# Nanobody mutations at the surface of a bacterial aspartic protease

The target, a retroviral-like aspartic protease family protein from Pseudomonadota (possibly one domain of it): MIVNYVSMKPYSGNRPWADLVLNPASGKSPTLKCLVDTGADYMQVNEIDAVAAGISLAGGVPISVTTVAGMAQLKLVCGIQVSIEGSTPKTVDLLVDTTNCTKPLIAGRQILLAAFDLGFNVTEWLRT

The starting nanobody: EVQLVESGGGLVQAGGSLRLSCVASGISLSNLTLAWYRQPPGNERDWVATIHRTSTKYADSVKGRFTVSRDNAKNTLYLQMNSLEPEDTATYYCWDAYNDIWGQGTLVTVSS

The site centres on a target helix spanning Glu47 to Ala53 and the following loop, Gly54 to Ala58, with another loop, Thr98 to Thr102, alongside. The binder meets the helix with CDR1, CDR2 and framework residues, while CDR3 lies along the first loop. Numbering is sequential along each chain, without an antibody scheme. All structures and effects described here come from computation, and none is measured.

1. With leucine in place of His52 and tyrosine in place of Ser55, predicted binding is greatly reduced from the start. Both original CDR2 residues graze target Ile48, and the histidine also brushes target Glu47 and Thr98. The variant cannot be placed reliably, and such light contacts do not explain why.

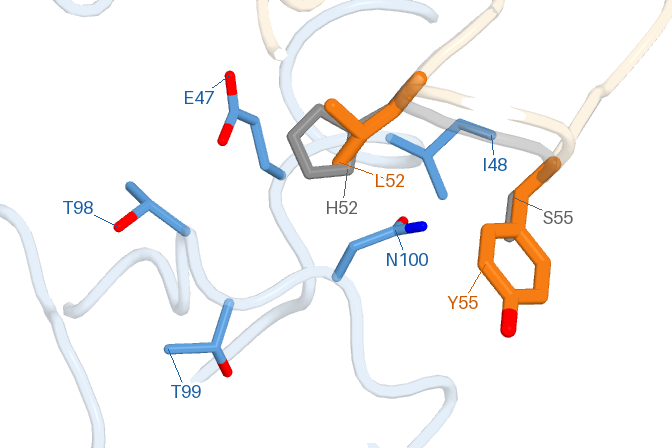
Binder Leu52 and Tyr55 (orange) are overlaid on the old side chains (gray) in the earlier pose, near target Glu47, Ile48 and Thr98 (blue). These views use one predicted model apiece and draw its polar contacts as dashes; the text counts only contacts that most of the models share.

2. Tyrosine in place of His52 and asparagine in place of Ala97 sharply reduce predicted binding. Binder Ala97, in CDR3, sits against target Val51 while its backbone hydrogen-bonds to target Ser56 and Leu57. No dependable complex emerges. A larger side chain may crowd this close approach, though either mutation could be responsible.

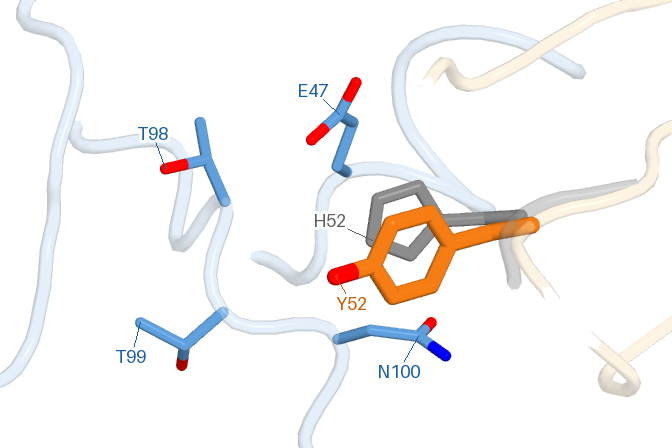
Binder Tyr52 is overlaid near target Glu47 and Thr98 to Asn100.

3. Predicted binding is much reduced by aspartate in place of Ala35 and phenylalanine in place of Ser55. The original residues lightly touch target Val51 and Ile48, respectively. The new arrangement is uncertain, but a charge beside the nonpolar valine could be costly.

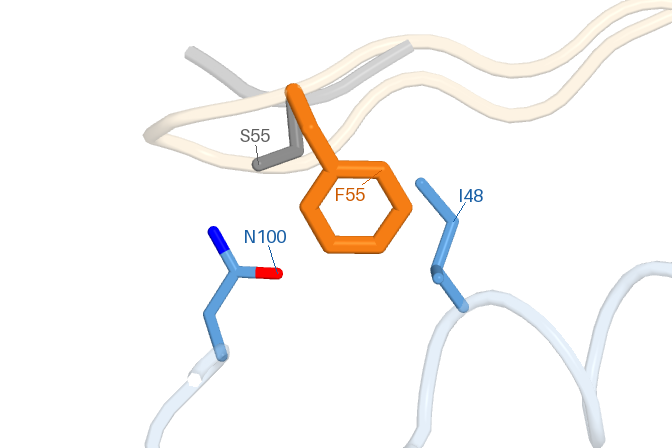
Binder Phe55 is overlaid near target Ile48 and Asn100.

4. Isoleucine in place of Thr50 and glutamine in place of Arg53 leave predicted binding essentially unchanged. The isoleucine keeps threonine's contacts with target Ile48 and Val51 and adds Ala52. The glutamine hydrogen-bonds to target Asn100, whereas arginine only grazes target Thr98. These extra CDR2 contacts bring no net gain, and neither mutation is kept.

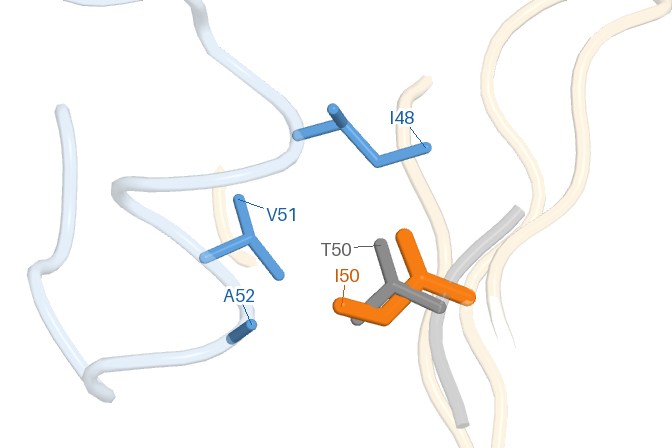
Binder Ile50 is shown with target Ile48, Val51 and Ala52.

5. This design has tyrosine in place of Thr33 and glycine in place of Tyr98, and predicted binding is greatly reduced. Binder Thr33, in CDR1, hydrogen-bonds to target Glu47 and rests against Val51, while binder Tyr98 leans on target Leu57 and Lys75. Crowding at the helix or a more flexible CDR3 might explain why no convincing complex forms.

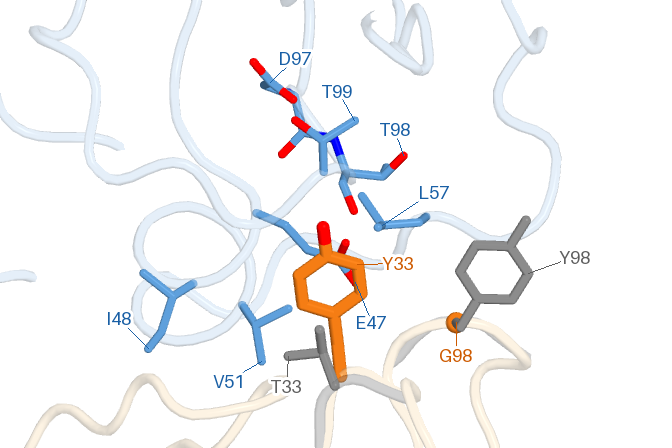
Binder Tyr33 and Gly98 are overlaid near target Glu47, Val51 and Leu57.

6. With alanine in place of Lys57 and aspartate in place of Tyr98, predicted binding is about the same. The alanine still touches target Ile48 but loses lysine's salt bridge to Asp49. The aspartate gives up tyrosine's packing and approaches the like charge of target Glu47, yet retains the backbone hydrogen bond to target Ala58. That bond may matter more than the side chain. The starting design remains the best design so far.

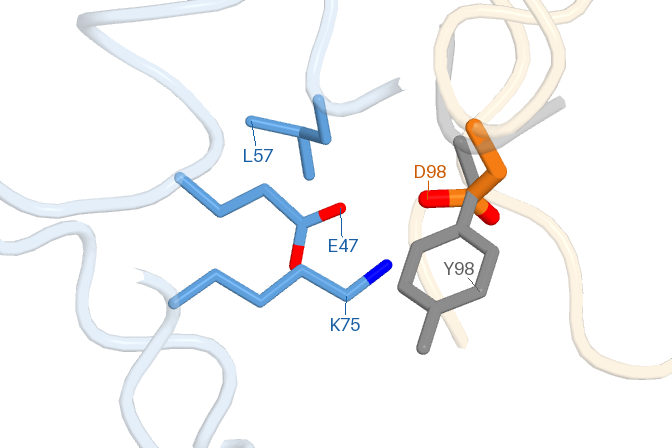
Binder Asp98 appears with target Glu47, Leu57 and Lys75.

7. Leucine in place of Ser55 and isoleucine in place of Trp95 reduce predicted binding severely. Binder Ser55 only skims target Ile48, but the CDR3 tryptophan spreads across target Val51, Gly54 and Ser56. The variant has no trustworthy placement, perhaps because isoleucine cannot cover the same surface as a broad ring.

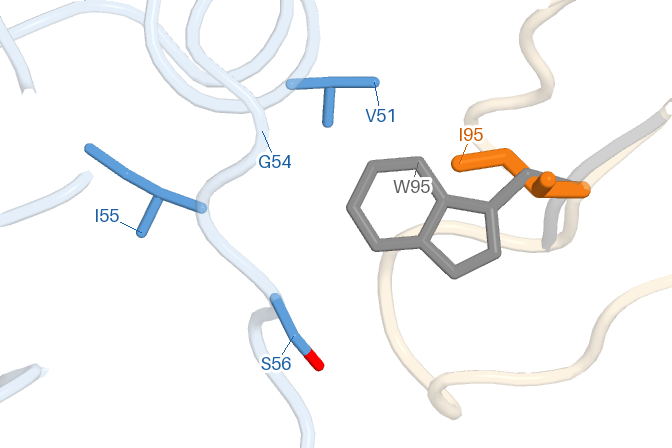
Binder Ile95 is overlaid near target Val51 and Gly54 to Ser56.

8. With leucine in place of His52 and valine in place of Tyr98, predicted binding is improved. The leucine settles against target Glu47 and Asn100, where histidine makes only glancing contact with the site. The valine loses packing against target Leu57 and Lys75 but preserves the backbone bond to Ala58. Neither mutation is tested alone, and both carry forward in the best design so far.

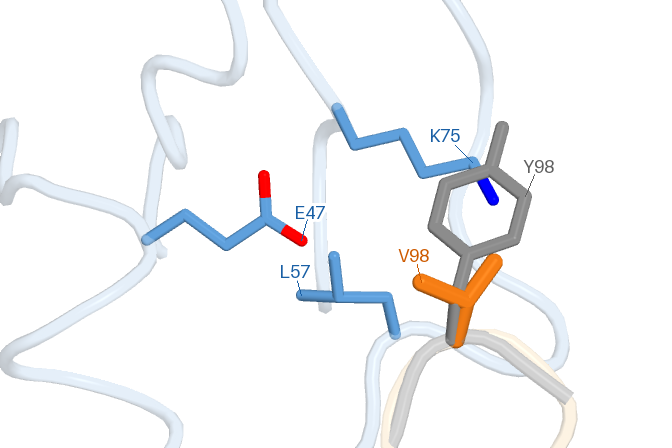
Binder Val98 is shown with target Glu47, Leu57 and Lys75.

9. Valine in place of Thr50 and tryptophan in place of Arg53 greatly reduce predicted binding relative to design 8. Binder Thr50 lies against target Ile48 and Val51, while binder Arg53 has no consistent partner. The variant's position is unresolved, and the old contacts offer no clear cause.

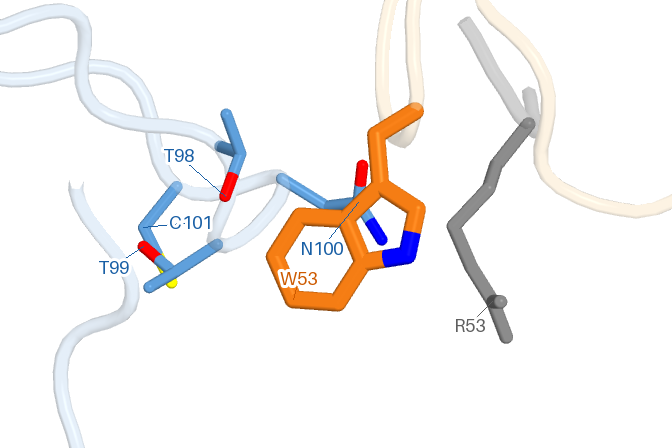
Binder Trp53 is overlaid near target Thr98 to Cys101.

10. Predicted binding is effectively unchanged with serine in place of Thr33 and alanine in place of Leu52. Serine loses contact with target Val51 but keeps the hydrogen bond to Glu47, suggesting that a small hydroxyl side chain suffices. Alanine touches target Ile48 instead of Glu47 and Asn100. Neither is retained.

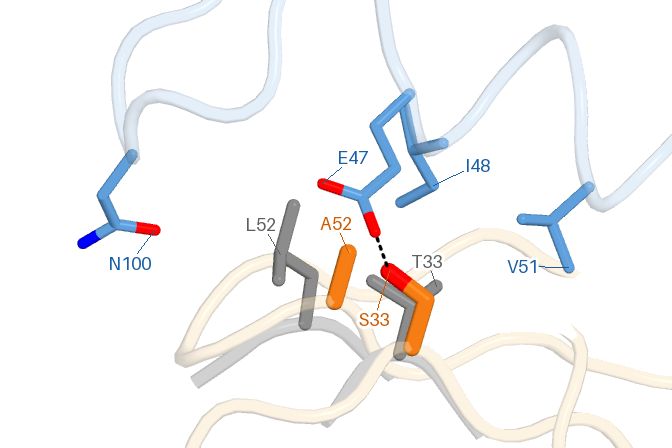
Binder Ser33 and Ala52 appear with target Glu47, Ile48, Val51 and Asn100.

11. With tryptophan in place of Thr50 and arginine in place of Leu52, predicted binding is strongly reduced. The tryptophan adds target Glu47 to threonine's contacts, and the arginine forms a salt bridge with that glutamate and a hydrogen bond to the target's Thr98 backbone. However, the binder shifts: its Thr33 leaves target Val51, and its Lys57 loses the salt bridge to target Asp49. The new contacts appear to come at the expense of the overall fit.

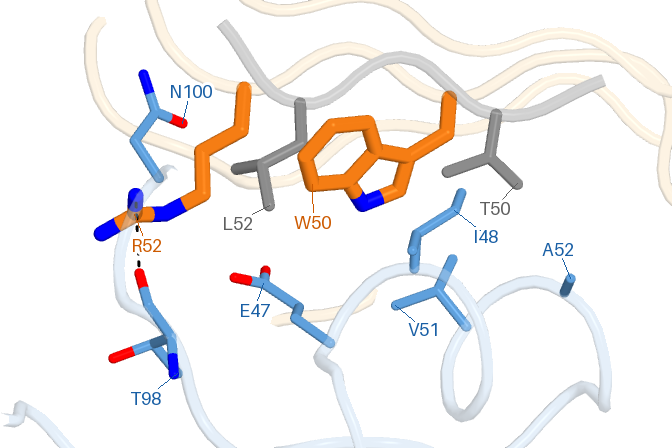
Binder Trp50 and Arg52 are shown with target Glu47, Ile48, Val51 and Thr98.

12. Methionine in place of Ala97 and asparagine in place of Asp100 leave predicted binding much reduced. Both original CDR3 residues contact target Ser56, the alanine through its backbone. No reliable arrangement is found. As in design 2, extra bulk at binder position 97 may push the backbones apart.

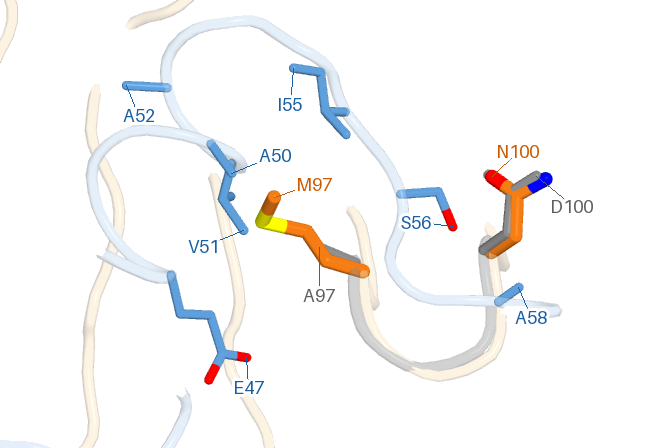
Binder Met97 and Asn100 are overlaid near target Val51, Ile55 and Ser56.

13. Predicted binding is sharply reduced with phenylalanine in place of Thr50 and asparagine in place of Arg53. The arginine has no stable contact to lose, whereas the threonine sits against target Ile48 and Val51. The new geometry is doubtful, but alongside design 11 it suggests that aromatic rings fit poorly there.

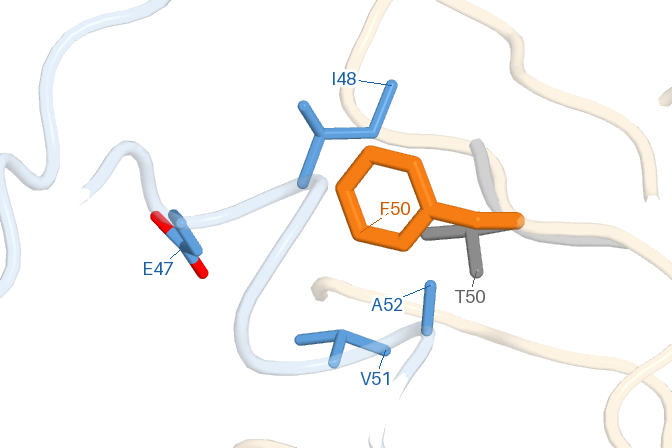
Binder Phe50 appears with target Glu47, Ile48, Val51 and Ala52.

14. Glutamine in place of Trp95 and tryptophan in place of Ala97 greatly reduce predicted binding. The mutations remove the ring covering target Val51 and Gly54 to Ser56, and add one where alanine lies close to the target loop. The binder finds no convincing placement, possibly through both lost packing and crowding.

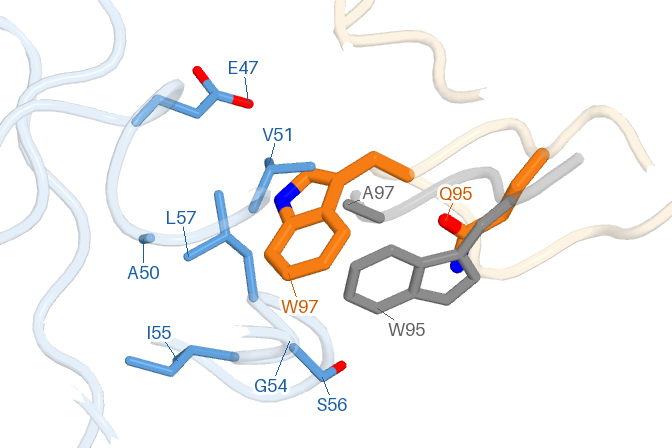
Binder Gln95 and Trp97 are shown with target Val51 and Gly54 to Leu57.

15. With threonine in place of Lys57 and serine in place of Val98, predicted binding is reduced. Contact with target Ile48 and the backbone bond to target Ala58 survive, but the salt bridge to target Asp49 disappears. That loss may contribute, although design 6 tolerates it, so the contacts give only a partial explanation.

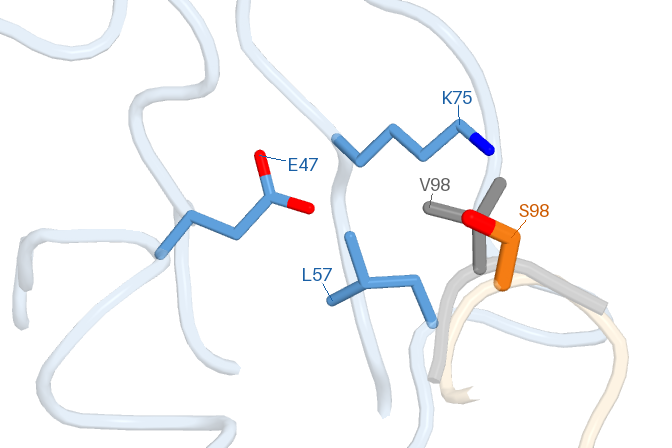
Binder Ser98 appears with target Glu47, Leu57 and Lys75.

16. Valine in place of both Thr33 and Ala97 reduces predicted binding severely. Valine resembles threonine in shape but lacks the hydroxyl for bonding to target Glu47, and it is bulkier than the alanine beside target Val51. Either change could account for the absence of a well-defined complex.

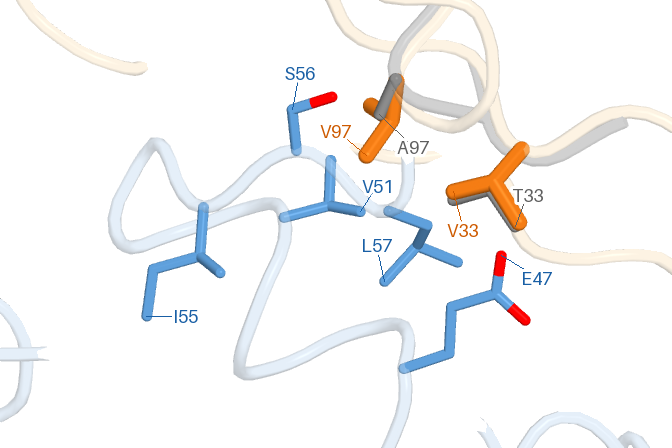
Binder Val33 and Val97 are overlaid near target Glu47, Val51 and Ser56.

17. With arginine in place of Ser30 and tyrosine in place of Ser55, predicted binding is improved over design 8. Binder position 30 has no lasting contact before or after. The tyrosine reaches target Cys101 and Thr102, whereas serine only brushes target Ile48. Binder Leu52 also gains contact with target Cys101, and binder Arg53 hydrogen-bonds to the target's Thr99 backbone. Closer engagement of this loop plausibly helps, though the mutations are not separated. Both are kept in the best design so far.

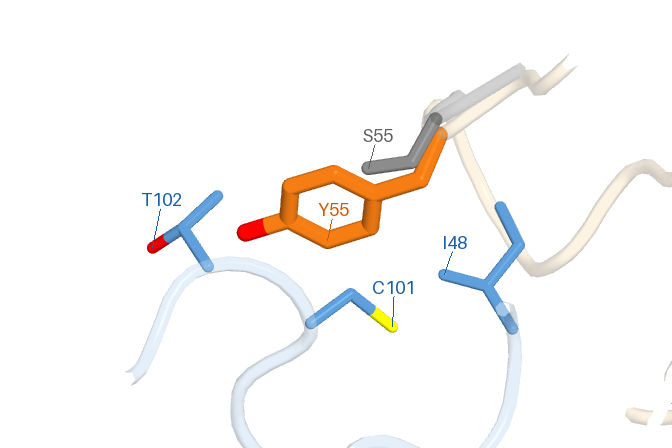
Binder Tyr55 is shown with target Ile48, Cys101 and Thr102.

18. Aspartate in place of Thr33 and methionine in place of Trp95 greatly reduce predicted binding relative to design 17. A negative charge replaces the hydroxyl bonded to target Glu47, and a flexible chain replaces the ring over target Val51 and Gly54 to Ser56. Repulsion and poorer packing are plausible, but the complex cannot be modelled with confidence.

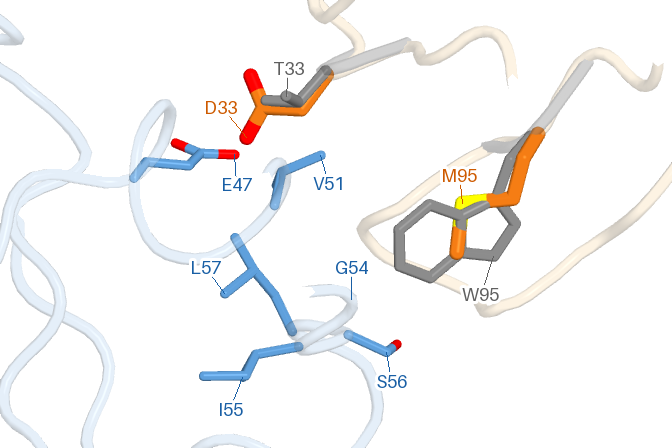
Binder Asp33 and Met95 are overlaid near target Glu47, Val51 and Gly54 to Leu57.

The best design overall is design 17: EVQLVESGGGLVQAGGSLRLSCVASGISLRNLTLAWYRQPPGNERDWVATILRTYTKYADSVKGRFTVSRDNAKNTLYLQMNSLEPEDTATYYCWDAVNDIWGQGTLVTVSS

It carries Arg30, Leu52, Tyr55 and Val98. Its predicted binding is greatly improved over the start, with moderate confidence in the modelled interface.

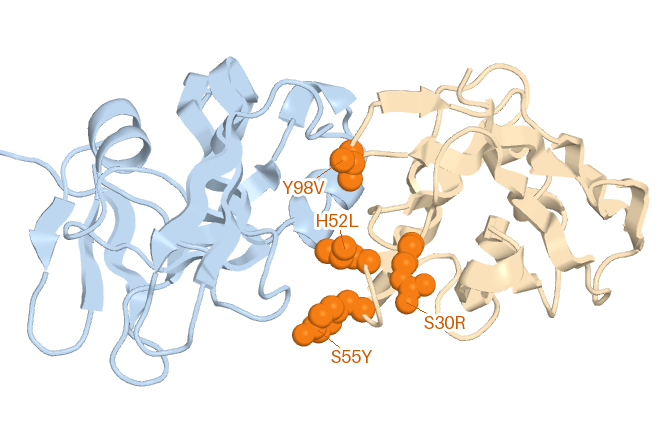
The final complex shows the target in pale blue and the binder in pale orange, with mutated side chains as orange spheres.

The predictions favor a binder that fits closely against the target helix and both loops. At the helix, they favor a small hydroxyl side chain at binder position 33 for target Glu47, threonine or isoleucine at 50, and probably lysine at 57 for target Asp49. The binder's framework residues Tyr37, Asp46 and Trp47 also make contacts but are never varied. In CDR3, the preference is for tryptophan at 95, alanine at 97, and backbone hydrogen bonds from 97 and 98 to the target loop.

In CDR2, leucine at 52 and tyrosine at 55 suit the loop around target Cys101, but context matters: the same pair greatly reduces predicted binding in design 1, without binder Arg30 and Val98. The changes to avoid appear to be aromatic rings at binder position 50, anything larger than alanine at 97, loss of Trp95, and bulky, nonpolar or acidic residues at 33. Because every design pairs two mutations, these preferences for individual positions remain inferences.